# A minibinder against a mycobacterial metal-binding domain protein

The surface covered by the binder was largely helical: a patch of aliphatic and aromatic side chains, bordered by basic residues and by loops carrying proline, aspartate and methionine. It belonged to a mycothiol-dependent maleylpyruvate isomerase metal-binding domain-containing protein from Mycobacteriaceae. The 75-residue minibinder met it mainly through helices 1 and 3.

Target sequence: MHLAVCRRFGEAVQSADGKWDRPTPCDAWDARGVLEHVIGFHDVLLLRPLGLKPERPRDDPQQRWELTHDALKGALDRERVLDVPLPHLTRDVLVHTWDLARAVGADDRLDPGWCAMFLDGLPDDPDALTASGMFAAPVDSDDDADIQSRLLARLGRDPSWQPPNSHL

Starting binder: MTIPDLVELFFELEDSDPPAAIEELEEIKRATERRLETIKRATGGSSSSYTFAAEMKLAVLDAAIRYLERRKANQ

In silico complex, binder last:
């Protein structure tokens, strides 16, 4: 499952050409910042504990992700020997896929089965979510909202967020 | 200290002297374990809603310490 979500993230990365400086739904990060957070989280939780430090170009975001994704394929064959919280990492990659895709105007639809599974697994207490420092406070959503919008709202995203004008 | 702050701290410590880096992370880990124990005692032993942040912080800290222990063994 994790590699499938990473492949979906890679689709958003492929669509981000020329758009790496765009703002995202995460106030802390532009599109490049979202990518680098995803890479760094995999480094600390998975690759470094397995003794892996991929060489990556400084100035090619797509290649930076492709090299990371290739390393993850090998690393996940060995993750059973580490206590890695893989479901939490997978959820973060899924939500950051939306952050990136929405920011760059790419296809921002997430698999509804994945959205339902992760929404069901989240704690109900908003203080538990925000205390990690990974999520803003939940945003109100309509009970009739689609499953993706409900997940995003629970994780502090405005599902209707739109990038500012991309003028210049 | 948030989880992104811990990730940044790990990258700052990644190439430093492993015993000193491990001790710094171990102090943070002990504080996090005390907080998790306090939450568990107050909630009757088990609640994913209240322990989520502490459990995620411990996962990042354990991963970082494991890496640095490997580096220490290879010195």
């Amino acid at each position: 499952m994790h590699l499938a979500v990473c492949r979906r993230f890679g689709e958003a990365v492929q669509s981000a050409d020329g758009k790496w400086d765009r703002p995202t739904p995460c106030d802390a990060w532009d599109a490049r910042g979202v990518l680098e957070h995803v890479i760094g989280f995999h480094d600390v939780l998975l690759l470094r504990p397995l003794g892996l430090k991929p060489e990556r170009p400084r100035d090619d975001p797509q290649q930076r992700w492709e090299l990371t994704h290739d390393a993850l394929k090998g690393a996940l064959d060995r993750e059973r020997v580490l206590d890695v919280p893989l479901p939490h990492l997978t959820r973060d990659v899924l939500v950051h896929t939306w952050d990136l895709a929405r920011a760059v105007g790419a296809d921002d639809r997430l698999d509804p089965g994945w959205c339902a599974m992760f929404l069901d697994g989240l704690p109900d207490d908003p203080d538990a979510l925000t205390a990690s420092g990974m999520f803003a406070a939940p945003v109100d959503s309509d009970d009739d909202a689609d499953i993706q919008s409900r997940l995003l709202a629970r994780l502090g995203r405005d599902p209707s967020w739109q990038p500012p004008n991309s003028h210049l | 200290m948030t989880i992104p702050d811990l990730v940044e701290l790990f990258f700052e410590l990644e190439d430093s002297d492993p015993p000193a880096a491990i001790e710094e992370l171990e102090e943070i880990k002990r504080a996090t374990e005390r907080r998790l124990e306090t939450i568990k005692r107050a909630t009757g032993g088990s609640s994913s809603s209240y322990t989520f942040a502490a459990e995620m912080k411990l996962a990042v800290l354990d991963a970082a310490i494991r890496y640095l222990e490997r580096r220490k063994a290879n010195q």

All structures and binding effects described here were computed, and none was an experimental observation. Each round edited the template, the best design up to that point, and only beneficial rounds were carried forward.

## Helix 3 and the margins of the site

Round 1, Glu12Lys/Lys57Ile/Arg70Tyr, was predicted to be neutral. Binder Arg70 gave up its hydrogen bond to the backbone of target Pro49, and none of the new side chains held a lasting contact. That bond appeared dispensable, although new packing between binder Phe11 and target Val44 may have compensated.

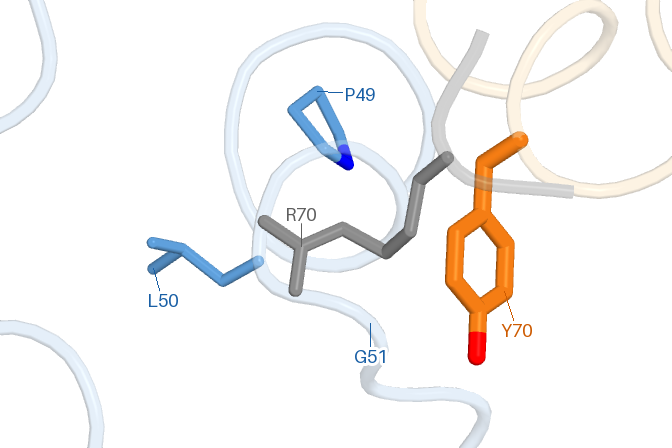
Arg70Tyr beside target Pro49, Leu50 and Gly51, with the old side chain gray, the new one orange and target residues blue. In every panel, a dashed line is a polar contact in that particular model; the discussion ignores those that don't recur across predictions.

Pro4Tyr/Ser49Tyr, in round 2, was also predicted to be neutral. Tyr4 left target Gly133 for Trp29, His37 and Phe41, while Tyr49 rested on target Pro123. Binder Thr2 and Ala63 lost packing, possibly offsetting the added aromatic surface.

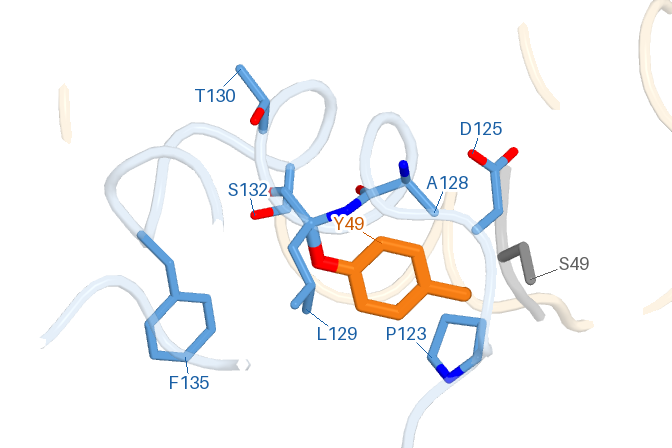
Ser49Tyr near target Pro123, Asp125 and Ala128.

In round 3, Val7Asp/Phe52Glu/Tyr67Glu was predicted to be deleterious, and the binder could not be placed reliably. Val7 had covered target Phe41 and Val44, Phe52 had met His88, Pro123 and Ala128, and Tyr67 had lain against Arg48. Burying carboxylates in place of these packing groups was probably costly, though no single edit could be blamed.

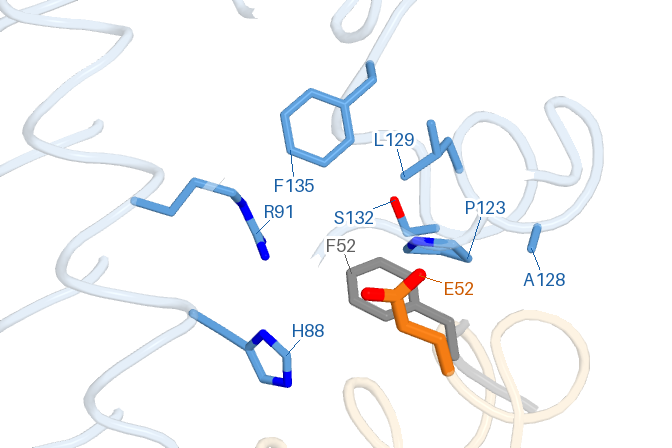
Phe52Glu, superimposed on the template's pose, among target His88, Arg91, Pro123 and Ala128.

The lone edit of round 4, Ala59Ile, was predicted to be beneficial and entered the template. Both side chains touched target Pro85, so the larger, branched isoleucine presumably covered the same nonpolar ring more fully.

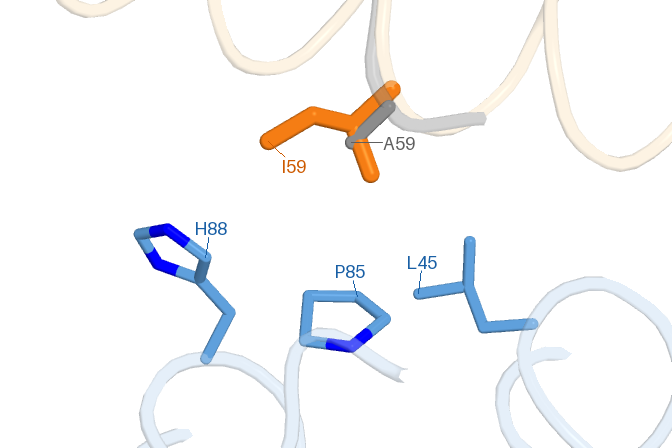
Ala59Ile with target Leu45, Pro85 and His88.

Round 5 brought Tyr50Lys/Thr51Ala/Arg66Ala, which was predicted to be beneficial and was kept. Where Tyr50 had leaned on target Asp125, Lys50 formed a salt bridge, and binder Ile59 also reached target Val84. Positions 51 and 66 had no stable partners. Charge pairing offered a plausible explanation, but was not tested alone.

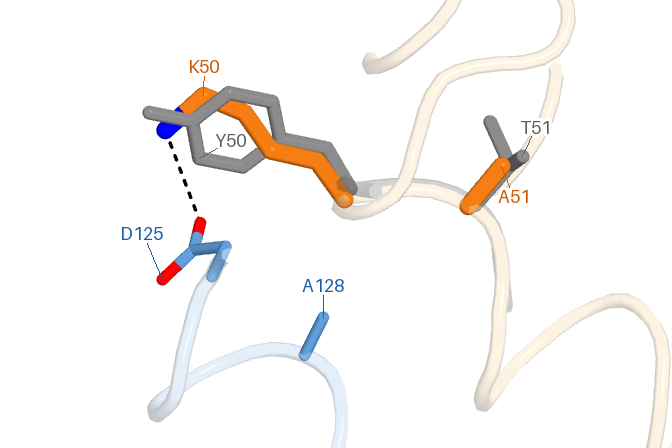
Tyr50Lys/Thr51Ala near target Asp125 and Ala128.

## The nonpolar patch and its neighbors

Glu14Thr/Ala63Val was predicted to be strongly deleterious in round 6, leaving no dependable model of the complex. Glu14 had formed salt bridges with target Arg48 and Lys53, and Ala63 had sat against target Leu45. Either the lost charge or crowding by valine could have been responsible, and both new residues were less suited to a helix.

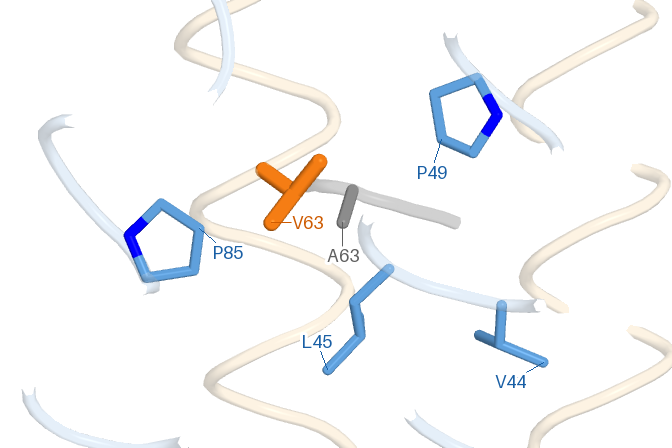
Ala63Val among target Val44, Leu45, Pro49 and Pro85.

For Ile3Asn/Arg70Val, in round 7, the prediction was again strongly deleterious, with the binding mode unresolved. Ile3 had nestled against target Phe41, Ser132 and Met134, with a backbone hydrogen bond to Ser132. Since round 1 had tolerated losing the bond from Arg70 to target Pro49, polar asparagine in a nonpolar site was the likelier cause.

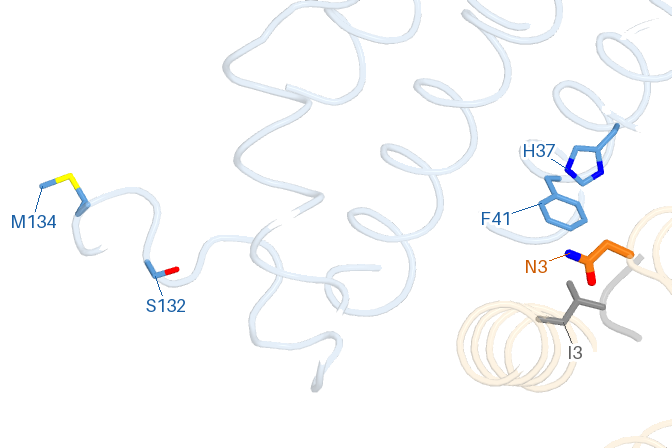
Ile3Asn with target His37, Phe41, Ser132 and Met134.

Round 8, Thr32Val/Ala64Ser, was predicted to be beneficial and supplied the next template. Position 32, on helix 2, did not engage the target, and position 64 only grazed target Val44 before and after. Elsewhere, binder Phe11 gained packing on Val44, and Lys57 bonded to the backbone of target Ala131. The edited residues' own contacts did not explain the gain.

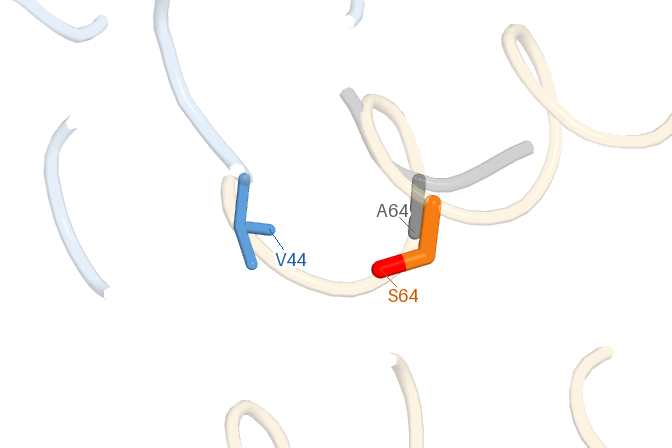
Ala64Ser beside target Val44.

On its own, Tyr67Trp was predicted to be deleterious in round 9. The indole kept tyrosine's contact with target Arg48 and extended to Gly51 and Lys53, but binder Ile59 lost target Val84 and His88. The larger ring may have shifted helix 3, trading useful packing for less valuable contacts.

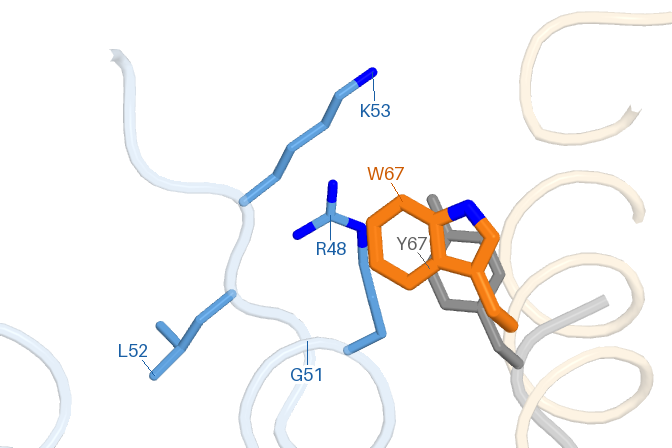
Tyr67Trp against target Arg48, Gly51 and Lys53.

Round 10 combined Val7Ile/Phe10Leu/Phe52Pro and was predicted to be strongly deleterious. No credible bound arrangement emerged. In the template, Val7 had touched target Phe41, Phe10 had covered Val44 and Arg48, and Phe52 had met Pro123 and Leu129. Removing both aromatic rings probably stripped away important packing, and proline may also have disturbed helix 3.

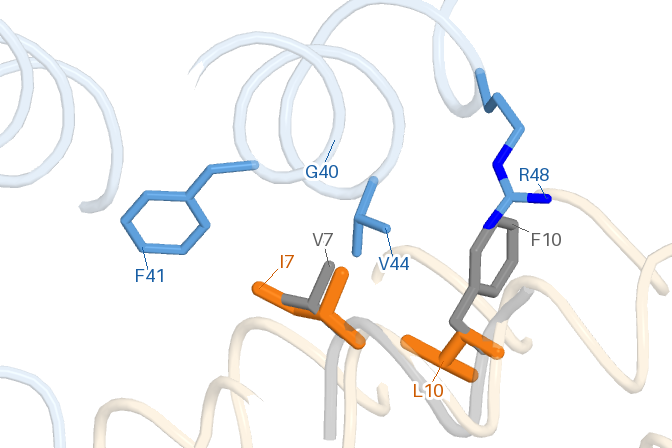
Val7Ile/Phe10Leu facing target Gly40, Phe41, Val44 and Arg48.

Ile3Val/Pro4Leu/Ile65Leu was predicted to be beneficial in round 11 and was adopted. Val3 lost target Phe41 but retained Met134 and the backbone bond to Ser132. Leu4 lay on target Trp29, as proline had, and position 65 stayed out of contact. Binder Phe52 gained target Ser132, while the contacts acquired in round 8 disappeared. Leucine may have suited Trp29 better, but the contacts gave no clear account.

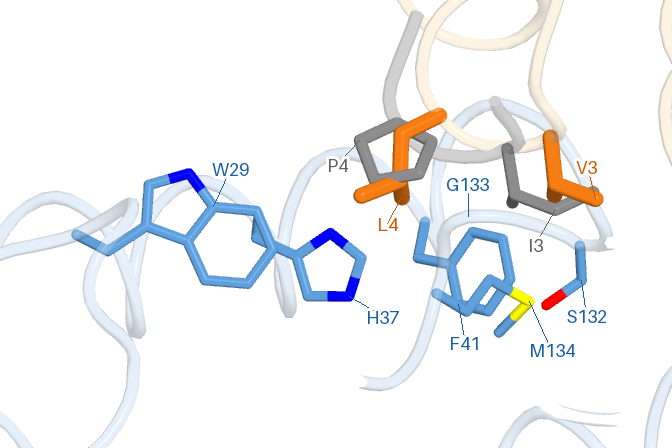
Ile3Val/Pro4Leu near target Trp29, Phe41, Ser132 and Met134.

## Around the target's Pro123 loop

In round 12, Ser49Leu/Met56Asn/Ser64Ala was predicted to be strongly deleterious, and the binder's position became uncertain. Ser49 had touched target Pro123, Met56 had spanned target His88 and Met134, and Ser64 had brushed Val44. Earlier designs had accommodated Ala64 and a bulky residue at 49, so suspicion fell on exchanging the long, nonpolar methionine for a short amide.

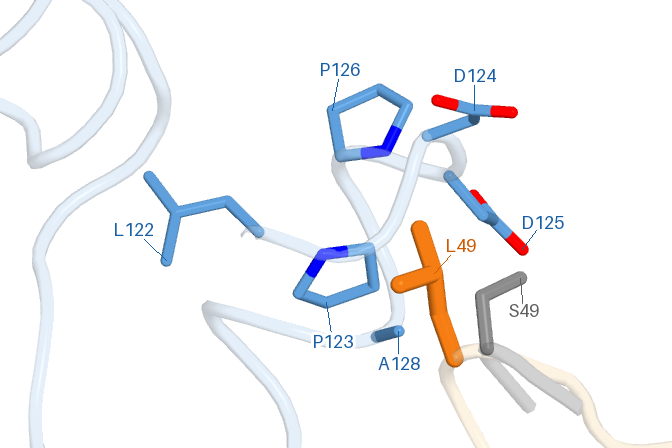
Ser49Leu, overlaid on the template's pose, beside target Pro123, Asp124 and Asp125.

The edits of round 13, Leu4Asp/Ser49Tyr/Ala53Asn, were predicted to be deleterious. Asp4 stayed on target Trp29 and added a hydrogen bond to His37. However, position 49 lost target Pro123, and position 53 lost Ala131 and Ser132. As Tyr49 had been tolerated in round 2, the added charge or a poor fit of asparagine in alanine's place seemed more likely at fault.

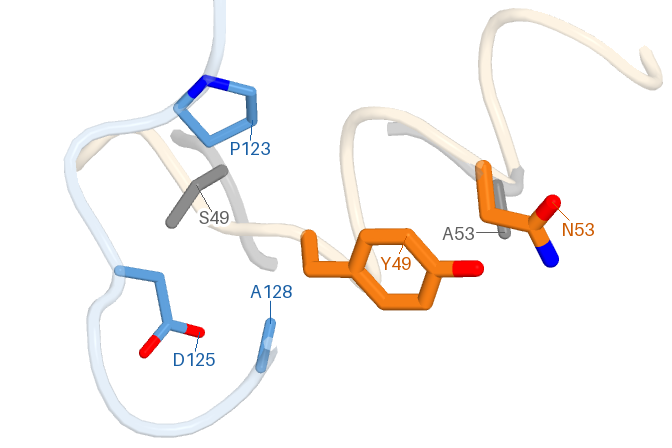
Ser49Tyr/Ala53Asn near target Pro123, Asp125 and Ala128, with the old binder laid onto the new pose.

## The scaffold behind the interface

Round 14, Thr38Ala/Glu69Asn, was predicted to be neutral. Neither position, on helices 2 and 3 respectively, made a persistent target contact before or after.

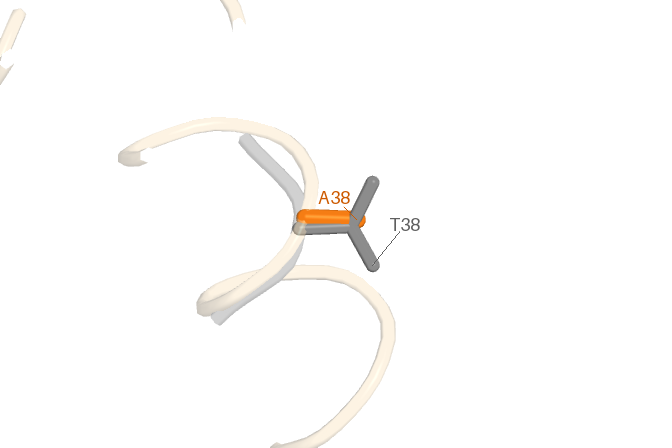
Thr38Ala, with no target residue near enough to draw.

A neutral prediction also followed Ser16Gly/Ser47Gly in round 15. Both loop positions remained free of the target, and binder Phe52 lost its contact with target Ala128 at no evident cost.

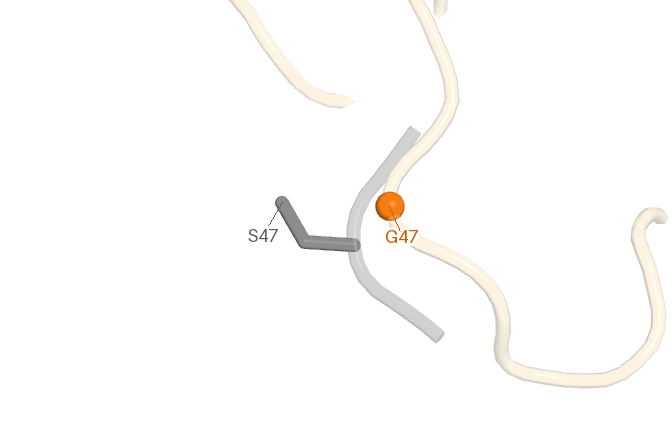
Ser47Gly, with no target residue within drawing range.

Leu13Ile/Ala54Pro/Leu68Phe, in round 16, was predicted to be beneficial and joined the template. None of these positions held the target in either form. Binder Phe11 regained target Val44 and Arg70 reached target Leu50, while binder Val7 left Val44 and Glu14 and Asp15 lost their salt bridges to target Lys53. An adjustment within the binder's fold was possible, but the cause remained unclear.

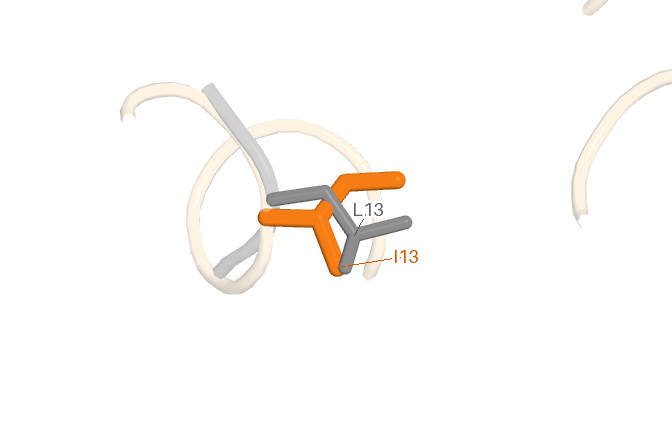
Leu13Ile, with no target residue close enough to show.

## Helix 3 beside target Val44

Round 17, Ser64Gln/Tyr67Lys, was predicted to be strongly deleterious. Gln64 turned a glancing contact into a hydrogen bond to the backbone of target Val44, and Lys67 lay against Pro49 as well as Arg48. On helix 1, Leu4, Phe10 and Phe11 lost target Trp29, Arg48 and Asp43, respectively. Glutamine's bulk, or a positive charge beside arginine, may have displaced the binder.

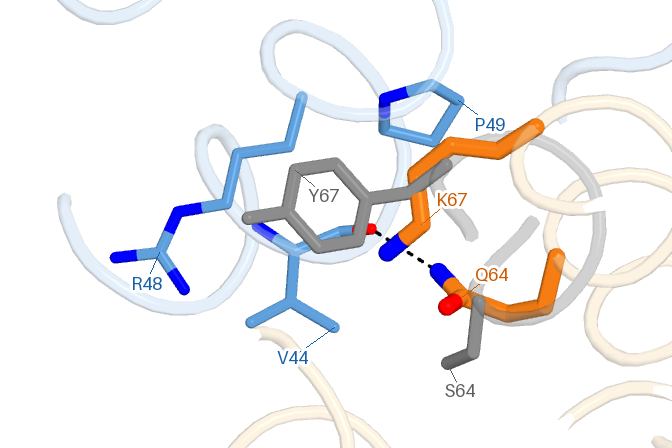
Ser64Gln/Tyr67Lys with target Val44, Arg48 and Pro49.

In round 18, Ser49Asp/Ser64Gly was predicted to be neutral. Asp49 kept target Pro123 and added hydrogen bonds to the backbone of Asp124 and Asp125, while Gly64 no longer brushed Val44. Repulsion from the acidic loop, or glycine's cost in a helix, may have canceled any benefit from those bonds.

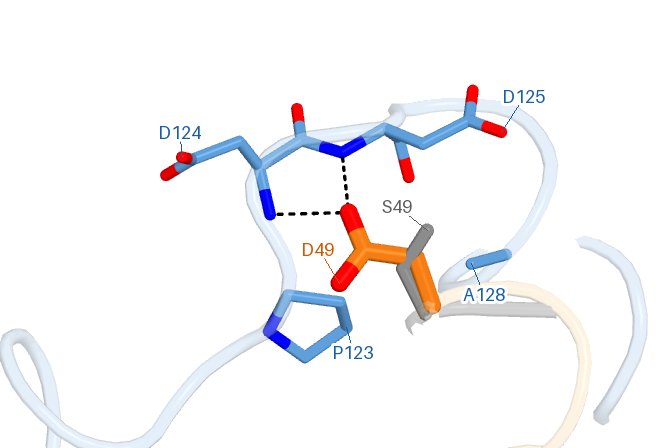
Ser49Asp beside target Pro123, Asp124 and Asp125.

## The interface as a whole

The best design was the template from round 16, which accumulated the edits of rounds 4, 5, 8, 11 and 16 and was predicted to be far better than the start.

Final binder: MTVLDLVELFFEIEDSDPPAAIEELEEIKRAVERRLETIKRATGGSSSSKAFAPEMKLIVLDASLAYFERRKANQ

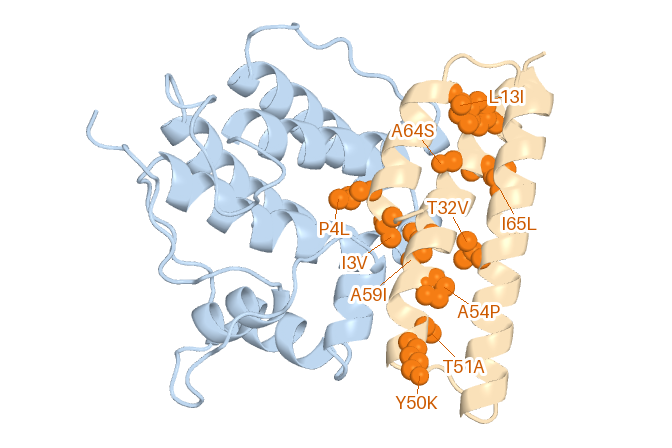
The final complex, with the target pale blue, the binder pale orange and side chains that differ from the start as orange spheres.

The predictions favored a largely nonpolar binder face. On helix 1, this meant aliphatic residues at 3, 4 and 7 against target Met134, Trp29 and Phe41, and phenylalanines at 10 and 11 over Val44. On helix 3, it meant Phe52 near target Pro123, Met56 on His88, Val60 on Leu45 and small residues at 53 and 63. Single edits supported isoleucine over alanine at 59 and tyrosine over tryptophan at 67; the other preferences rested on grouped edits or contacts alone.

At the edges, the favored designs had Glu14 to pair with target Arg48 and carried Lys50, although its salt bridge was not among the final contacts. The predictions argued against polar or charged replacements at the main packing positions, against removing the aromatic rings, and against gaining new contacts at the expense of established packing.